Designing a minibinder against an ArsR family regulator

The target was an ArsR family transcriptional regulator from Halapricum, or possibly one domain of it. Its site was mostly helical, mixing aromatic and aliphatic side chains with charged ones.

Target sequence: MDQTATGGWALVADNDGAAALIGAVLELDPDHSYTRSELADAAGVPLKDLYLSDALDELAAIGLLESVQDAEEATYEIVGDSTVYERAAAFEDAVREQVDPERQSA

The starting binder had 73 residues and three helices: SRPSVDEFVAFLESAAERAERDPSKVKNFRGSLIAAMLFAVAQGASDEELDELERRMLDLRDRVFRRLAEAAQ

In silico complex, binder last:
Amino acid sequence: MDQTATGGWALVADNDGAAALIGAVLELDPDHSYTRSELADAAGVPLKDLYLSDALDELAAIGLLESVQDAEEATYEIVGDSTVYERAAAFEDAVREQVDPERQSA
Amino acid sequence: SRPSVDEFVAFLESAAERAERDPSKVKNFRGSLIAAMLFAVAQGASDEELDELERRMLDLRDRVFRRLAEAAQ
């Protein structure tokens, strides 16, 4: 077993909350801003896990999110016209189609 | 420096094996597939590399669901 630690991949890959967050980000309405609490709710993970995982910072570093600081609460915008978002969303659609390519009978 | 397609897939094999043994891990496995795509794109993988990664990830997905279905019988 080999642990590959290059940039944020290893941090995200080792974190169950980060995987759930990525799935939720791709389902949410892009080009809107969300608080950490809203993102945690959408992902179904405890808010504490988002703070501890650094996952939001890594998603911002790759351009999927943009951090927007205001006076009391950081928010994140899903950057729907980013290359990472567009390619990942297309892949998620392909994953959905391959899981049940033809409705199987019991 | 940046992971190759083979290095991404090697990690995803481990995640797939966990999901095959524990259905509660399937959501995390799916997230790992999408994460690999995100980071491969961000790191500048070519379209050919991305297509190869996607194909291998979909093969892993199919394997996981096949093995879960077999275990449920």

All structures and binding effects described here were computed, not measured. Each variant was built on the best design so far, called the working design, and every substitution was in the binder.

(1) Ser1 to Gln, Met37 to Tyr and Val41 to Asp came together. Ser1 had no lasting contact, while in helix 2 Met37 touched target Arg87 and Phe91, and Val41 touched target Thr83, Val84 and Arg87. Judged against the starting design, the trio diminished predicted binding. No reliable placement emerged; burying aspartate's charge or fitting tyrosine's ring may have been costly.

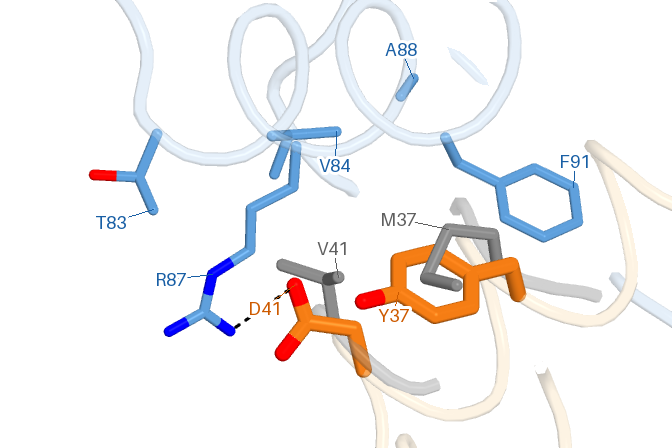
Val41 to Asp and Met37 to Tyr near target Val84, Arg87 and Phe91, with old side chains gray, new ones orange and target residues blue. Throughout, dashed lines are the polar contacts of just the one model drawn; a bond that most other predictions lack is treated as absent in the text.

(2) Leu50 to Pro replaced a helix 3 residue resting against target Arg87. Grafting it onto the working design greatly loosened the modelled grip. The binder's position became uncertain, plausibly because proline lacks a backbone amide hydrogen and strains helices.

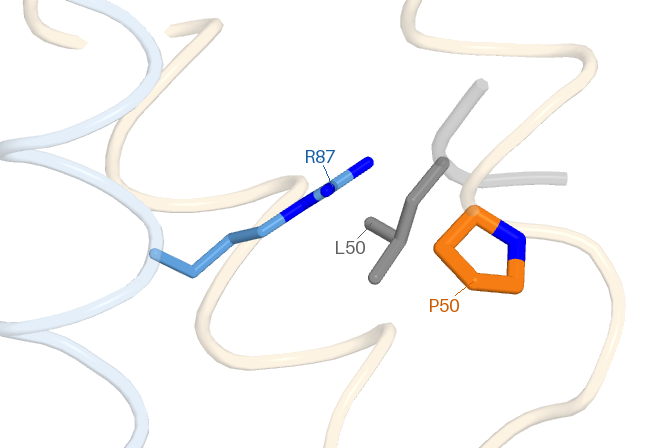
Leu50 to Pro, laid onto the earlier design's pose, beside target Arg87.

(3) Arg2 to Met altered a loop residue without a stable partner, and Leu50 to Phe altered the same Arg87 contact. Predicted affinity decreased sharply. The complex was poorly defined; a rigid ring may not fit where leucine did, though the substitutions were not separated.

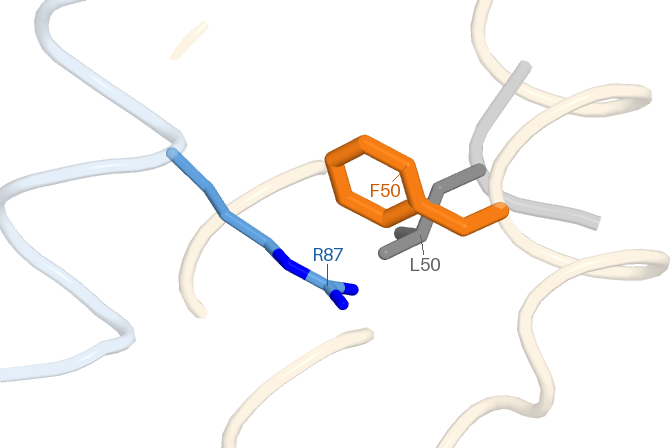
Leu50 to Phe beside target Arg87.

(4) Ala36 to Phe enlarged a helix 2 residue lying against target Trp9. Given this substitution, the variant was expected to fall short of the working design. No dependable arrangement was found, suggesting too little room for a ring beside the tryptophan.

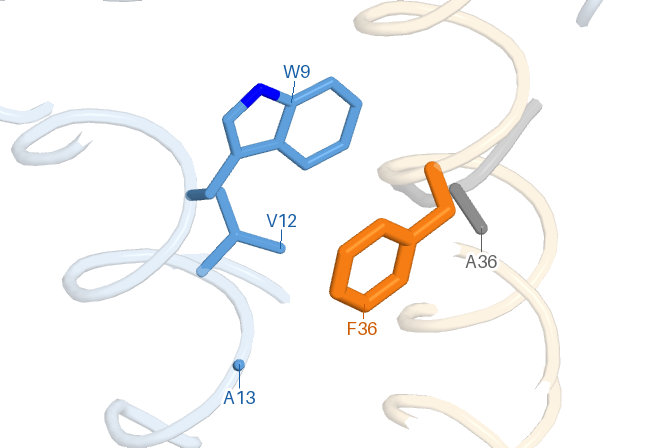
Ala36 to Phe near target Trp9, Val12 and Ala13.

(5) Pro3 to Leu changed an N-terminal loop residue touching target Thr6. Following it, the binder was predicted to bind about as tightly as before. Leucine reached both Thr6 and Trp9, but the added contact apparently counted for little, and the substitution was set aside.

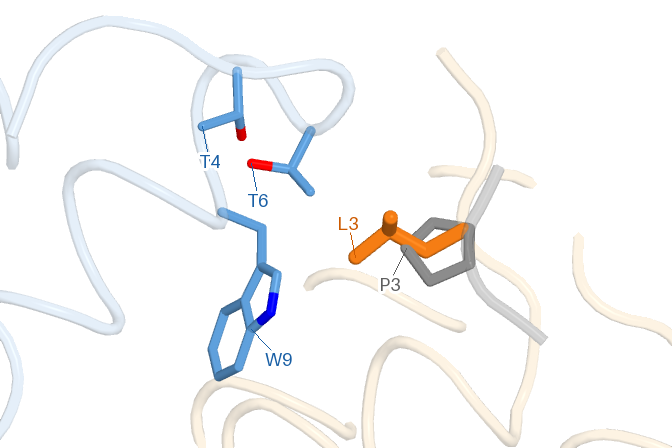
Pro3 to Leu near target Thr6 and Trp9.

(6) Val41 to Thr changed the residue against target Thr83, Val84 and Arg87. Judged against the working design, it improved predicted binding and was carried forward. Threonine kept Thr83 and Val84 but left Arg87. It preserves valine's branched shape while adding an uncharged hydroxyl, which may suit this partly polar spot.

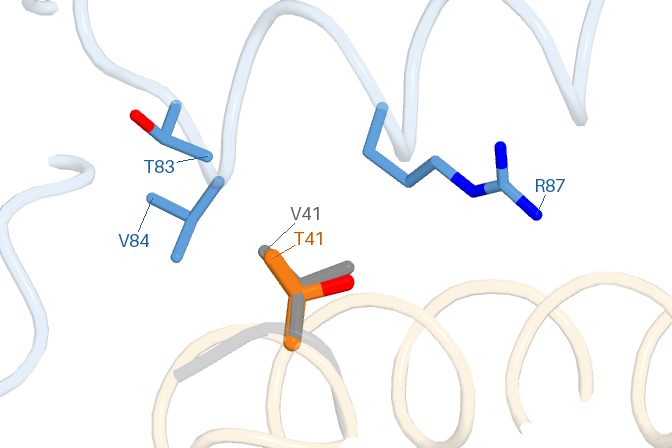
Val41 to Thr near target Thr83, Val84 and Arg87.

(7) Arg18 to Met changed a helix 1 residue grazing target Asp16, and Leu38 to Asn changed a helix 2 residue nestled among target Ile22, Leu64, Val84 and Ala88. Grafting on both greatly weakened the computed grip. The binder had no clear placement, probably because a polar amide suits that hydrophobic pocket poorly, although Met18 may have contributed.

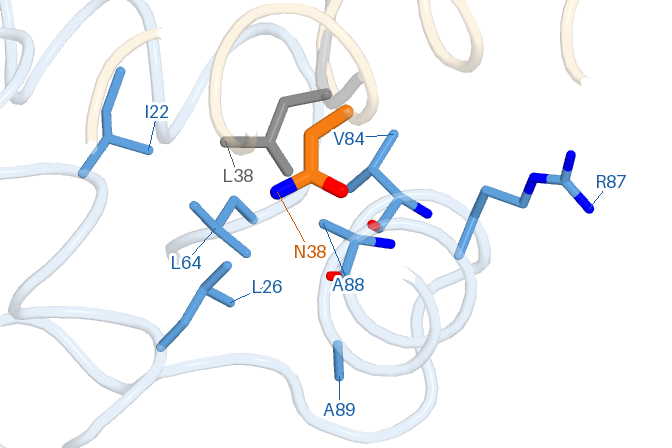
Leu38 to Asn, laid onto the earlier design's pose, among target Ile22, Leu64, Val84 and Ala88.

(8) Leu33 to Met and Gln43 to Gly altered helix 2, where Leu33 met target Phe91 and Gln43 brushed target Thr6. Predicted affinity increased, and both joined the working design. Met33 kept Phe91, and Gly43 skimmed target Ala5. Binder Ser1 gained a backbone hydrogen bond to Thr6 and Pro3 reached target Trp9, while binder Ile34 left Phe91 and Leu38 left target Ile22. Methionine's flexibility or glycine's smallness may have let the binder settle differently.

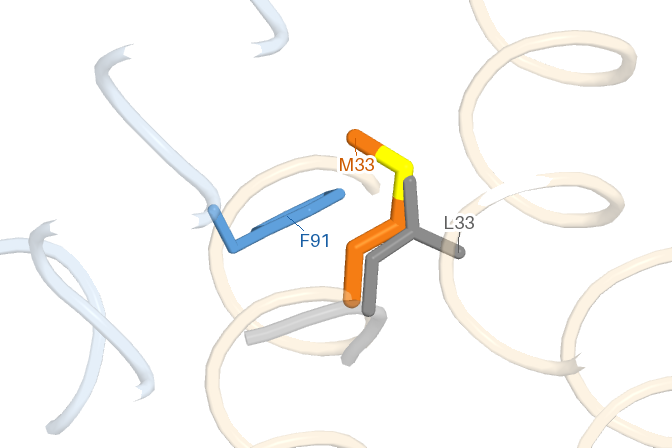
Leu33 to Met beside target Phe91.

(9) Lys27 to Ile changed a helix 2 residue grazing target Ala20 and Ala43. It came with Leu50 to Tyr, whose leucine now both touched target Arg87 and made a backbone hydrogen bond with it. The variant was expected to fall far short of the working design. Ile27 found no steady partner, and Tyr50 touched Arg87 without the hydrogen bond. Despite gains elsewhere, binder Met37 lost Arg87 and Arg30 lost its salt bridge to target Glu27, perhaps because the ring shifted the binder.

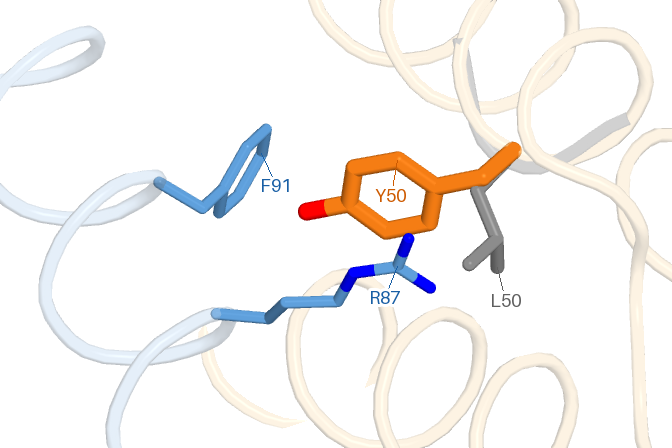
Leu50 to Tyr near target Arg87 and Phe91.

(10) Pro3 to Arg, Phe39 to Tyr and Phe65 to Ala came together. Pro3 touched target Trp9; Phe39, in helix 2, touched target Gly8, Trp9, Ile22 and Ile62; and Phe65, in helix 3, had no regular target contact. The binder was then predicted to bind less tightly. Arg3 kept Trp9, Tyr39 traded Ile22 for Val12, and binder Ser1 lost its hydrogen bond. A buried hydroxyl or weaker packing within the binder could have been responsible.

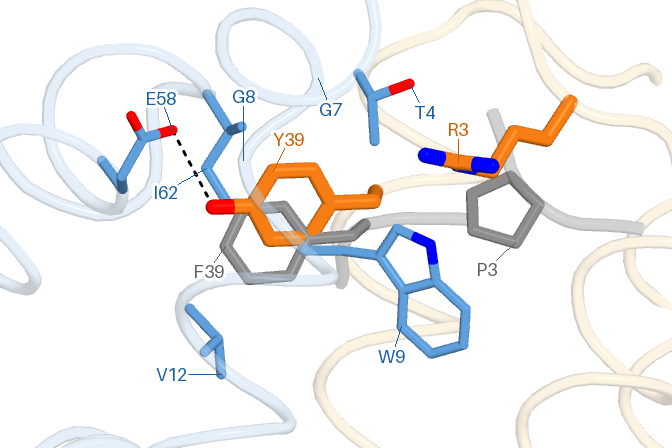
Phe39 to Tyr and Pro3 to Arg near target Gly8, Trp9, Val12 and Ile62.

(11) Ser1 to Ile replaced a residue touching target Met1 and hydrogen bonding to Thr6, while Leu50 to Glu changed the contact with target Arg87. Judged against the working design, the pair greatly diminished predicted binding. Ile1 only brushed target Gln3 and Thr6. Glu50 formed a salt bridge with Arg87, but both backbone hydrogen bonds vanished, and charge pairing apparently could not compensate.

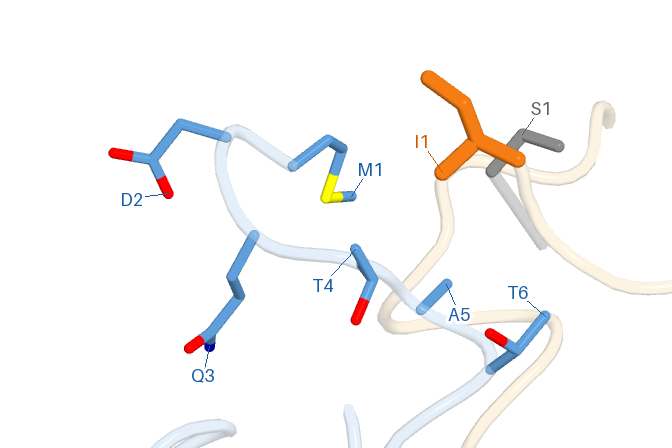
Ser1 to Ile near target Met1, Gln3 and Thr6.

(12) Met33 to Phe and, in helix 3, Met57 to Leu changed residues lying against target Phe91. Grafting them on greatly loosened the predicted grip. Both still touched Phe91, while binder Ala35 lost target Val12 and Ile22 and other contacts formed. The contacts alone did not explain the drop; less pliable side chains may fit Phe91 poorly.

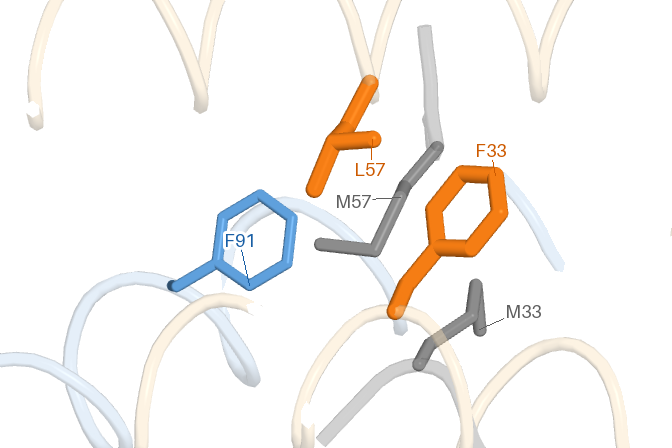
Met57 to Leu and Met33 to Phe around target Phe91.

(13) Leu38 to Phe and Phe39 to Leu swapped neighbors. Leu38 had touched target Leu64, Val84 and Ala88, and Phe39 target Gly8, Trp9, Ile22 and Ile62. Computed affinity decreased steeply. No trustworthy complex emerged even though composition was unchanged, suggesting that shape mattered as well as hydrophobicity.

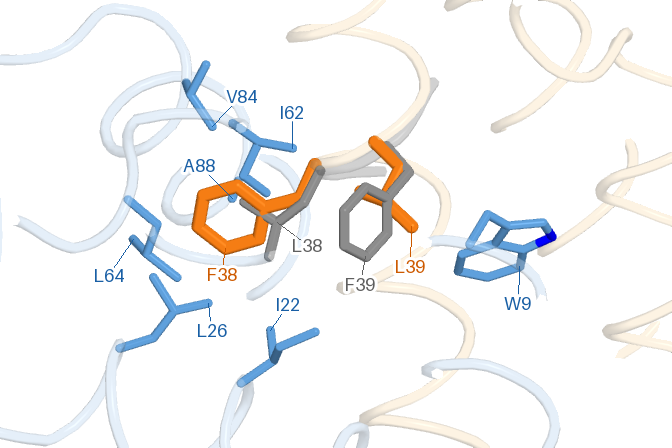
Leu38 to Phe and Phe39 to Leu near target Trp9, Ile22, Ile62, Leu64 and Val84.

(14) Lys27 to Glu reversed a charge in slight contact with target Ala20 and Ala43. The variant was expected to roughly equal the working design, and it was not retained. The new glutamate lay near the target's own Glu27, but solvent may have screened the repulsion at this peripheral position.

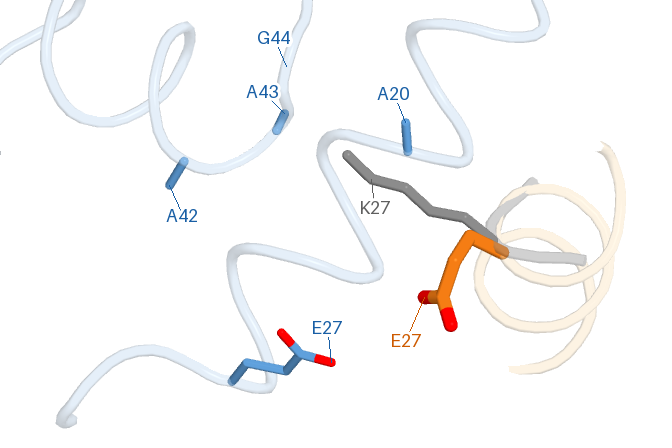
Binder Lys27 to Glu near target Ala20, Glu27 and Ala43.

(15) Ser1 to Val changed the residue engaging target Met1 and Thr6, and Ala42 to Ser changed a helix 2 residue against target Ile62. Following these substitutions, the binder was predicted to bind less tightly. Val1 made no lasting contact, while Ser42 kept Ile62. Either the lost hydrogen bond or a hydroxyl against isoleucine might explain this.

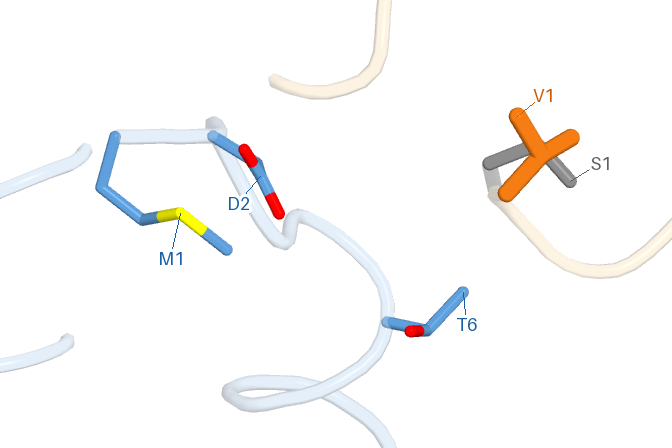
Ser1 to Val near target Met1, Asp2 and Thr6.

(16) Met37 to Lys changed the residue spanning target Arg87 and Phe91. Judged against the working design, it greatly diminished predicted binding. The binder could not be placed reliably, probably because lysine brought positive charge to a hydrophobic contact beside an arginine.

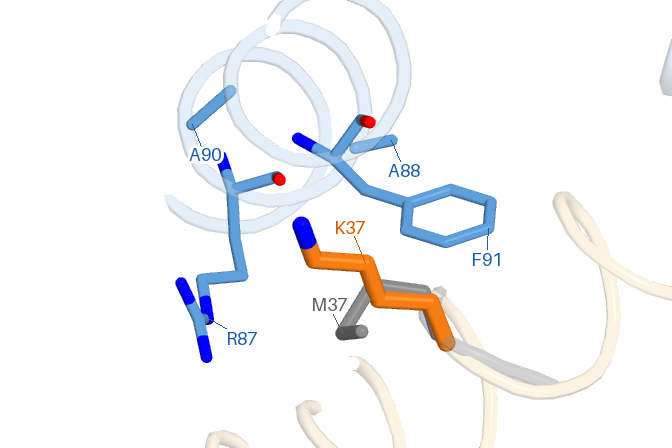
Met37 to Lys, laid onto the earlier design's pose, near target Arg87 and Phe91.

(17) Pro3 to Leu returned with Ala35 to Gly in helix 2 and Asp62 to Asn in helix 3. Pro3 touched target Trp9, Ala35 touched target Trp9, Val12 and Ile22, and Asp62 grazed target Gln98. Grafting on all three improved the modelled grip, and they were kept. Leu3 held Trp9, Gly35 only skimmed Trp9 and Ile22, and Asn62 still grazed Gln98. Binder Phe39 gained target Leu59, and Leu58 gained Gln98. Glycine may have allowed closer seating, but no substitution could be credited alone.

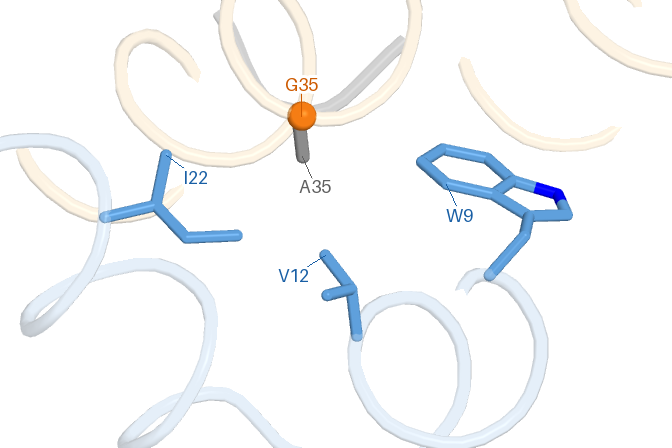
Ala35 to Gly near target Trp9, Val12 and Ile22.

Variant 17 was the best overall, with a confidently modelled interface and far better predicted binding than the start. It carried Leu3, Met33, Gly35, Thr41, Gly43 and Asn62.

Final sequence: SRLSVDEFVAFLESAAERAERDPSKVKNFRGSMIGAMLFATAGGASDEELDELERRMLDLRNRVFRRLAEAAQ

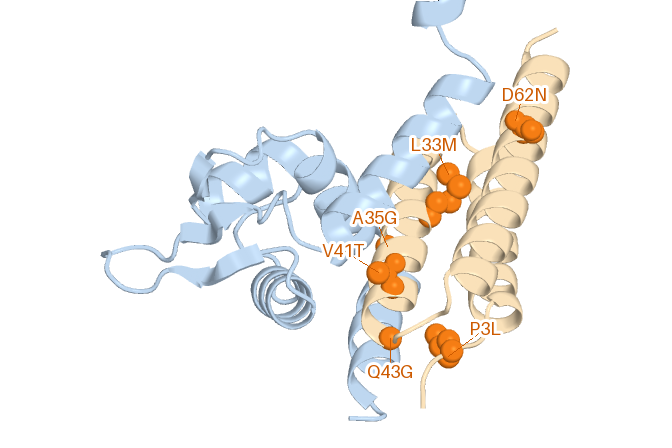
The final complex, with the target pale blue, the binder pale orange and side chains differing from the start as orange spheres.

For this target, the predictions favor a closely fitted, largely hydrophobic interface carried by binder helices 2 and 3. Around target Trp9, they favor small residues at binder positions 35 and 36, with Phe39 alongside and Phe8 and Phe11 contributed by helix 1. Binder Leu38 fills the pocket of target Ile22, Leu64, Val84 and Ala88, with uncharged Thr41 beside Val84. Flexible methionines at 33, 37 and 57 suit target Phe91. Target Arg87 takes binder Leu50, with salt bridges from Asp51 and Glu54, and binder Ser1 supplies a backbone hydrogen bond to target Thr6.

The clearest things to avoid, each tested alone, are a bulky ring at 36, positive charge at 37 and proline at 50. Every variant replacing Ser1, Leu38, Phe39 or Leu50 had weaker predicted binding, though most carried other substitutions too. Extra contacts or a new salt bridge did not ensure a predicted gain, so the predictions favor preserving the central fit and making modest changes around it.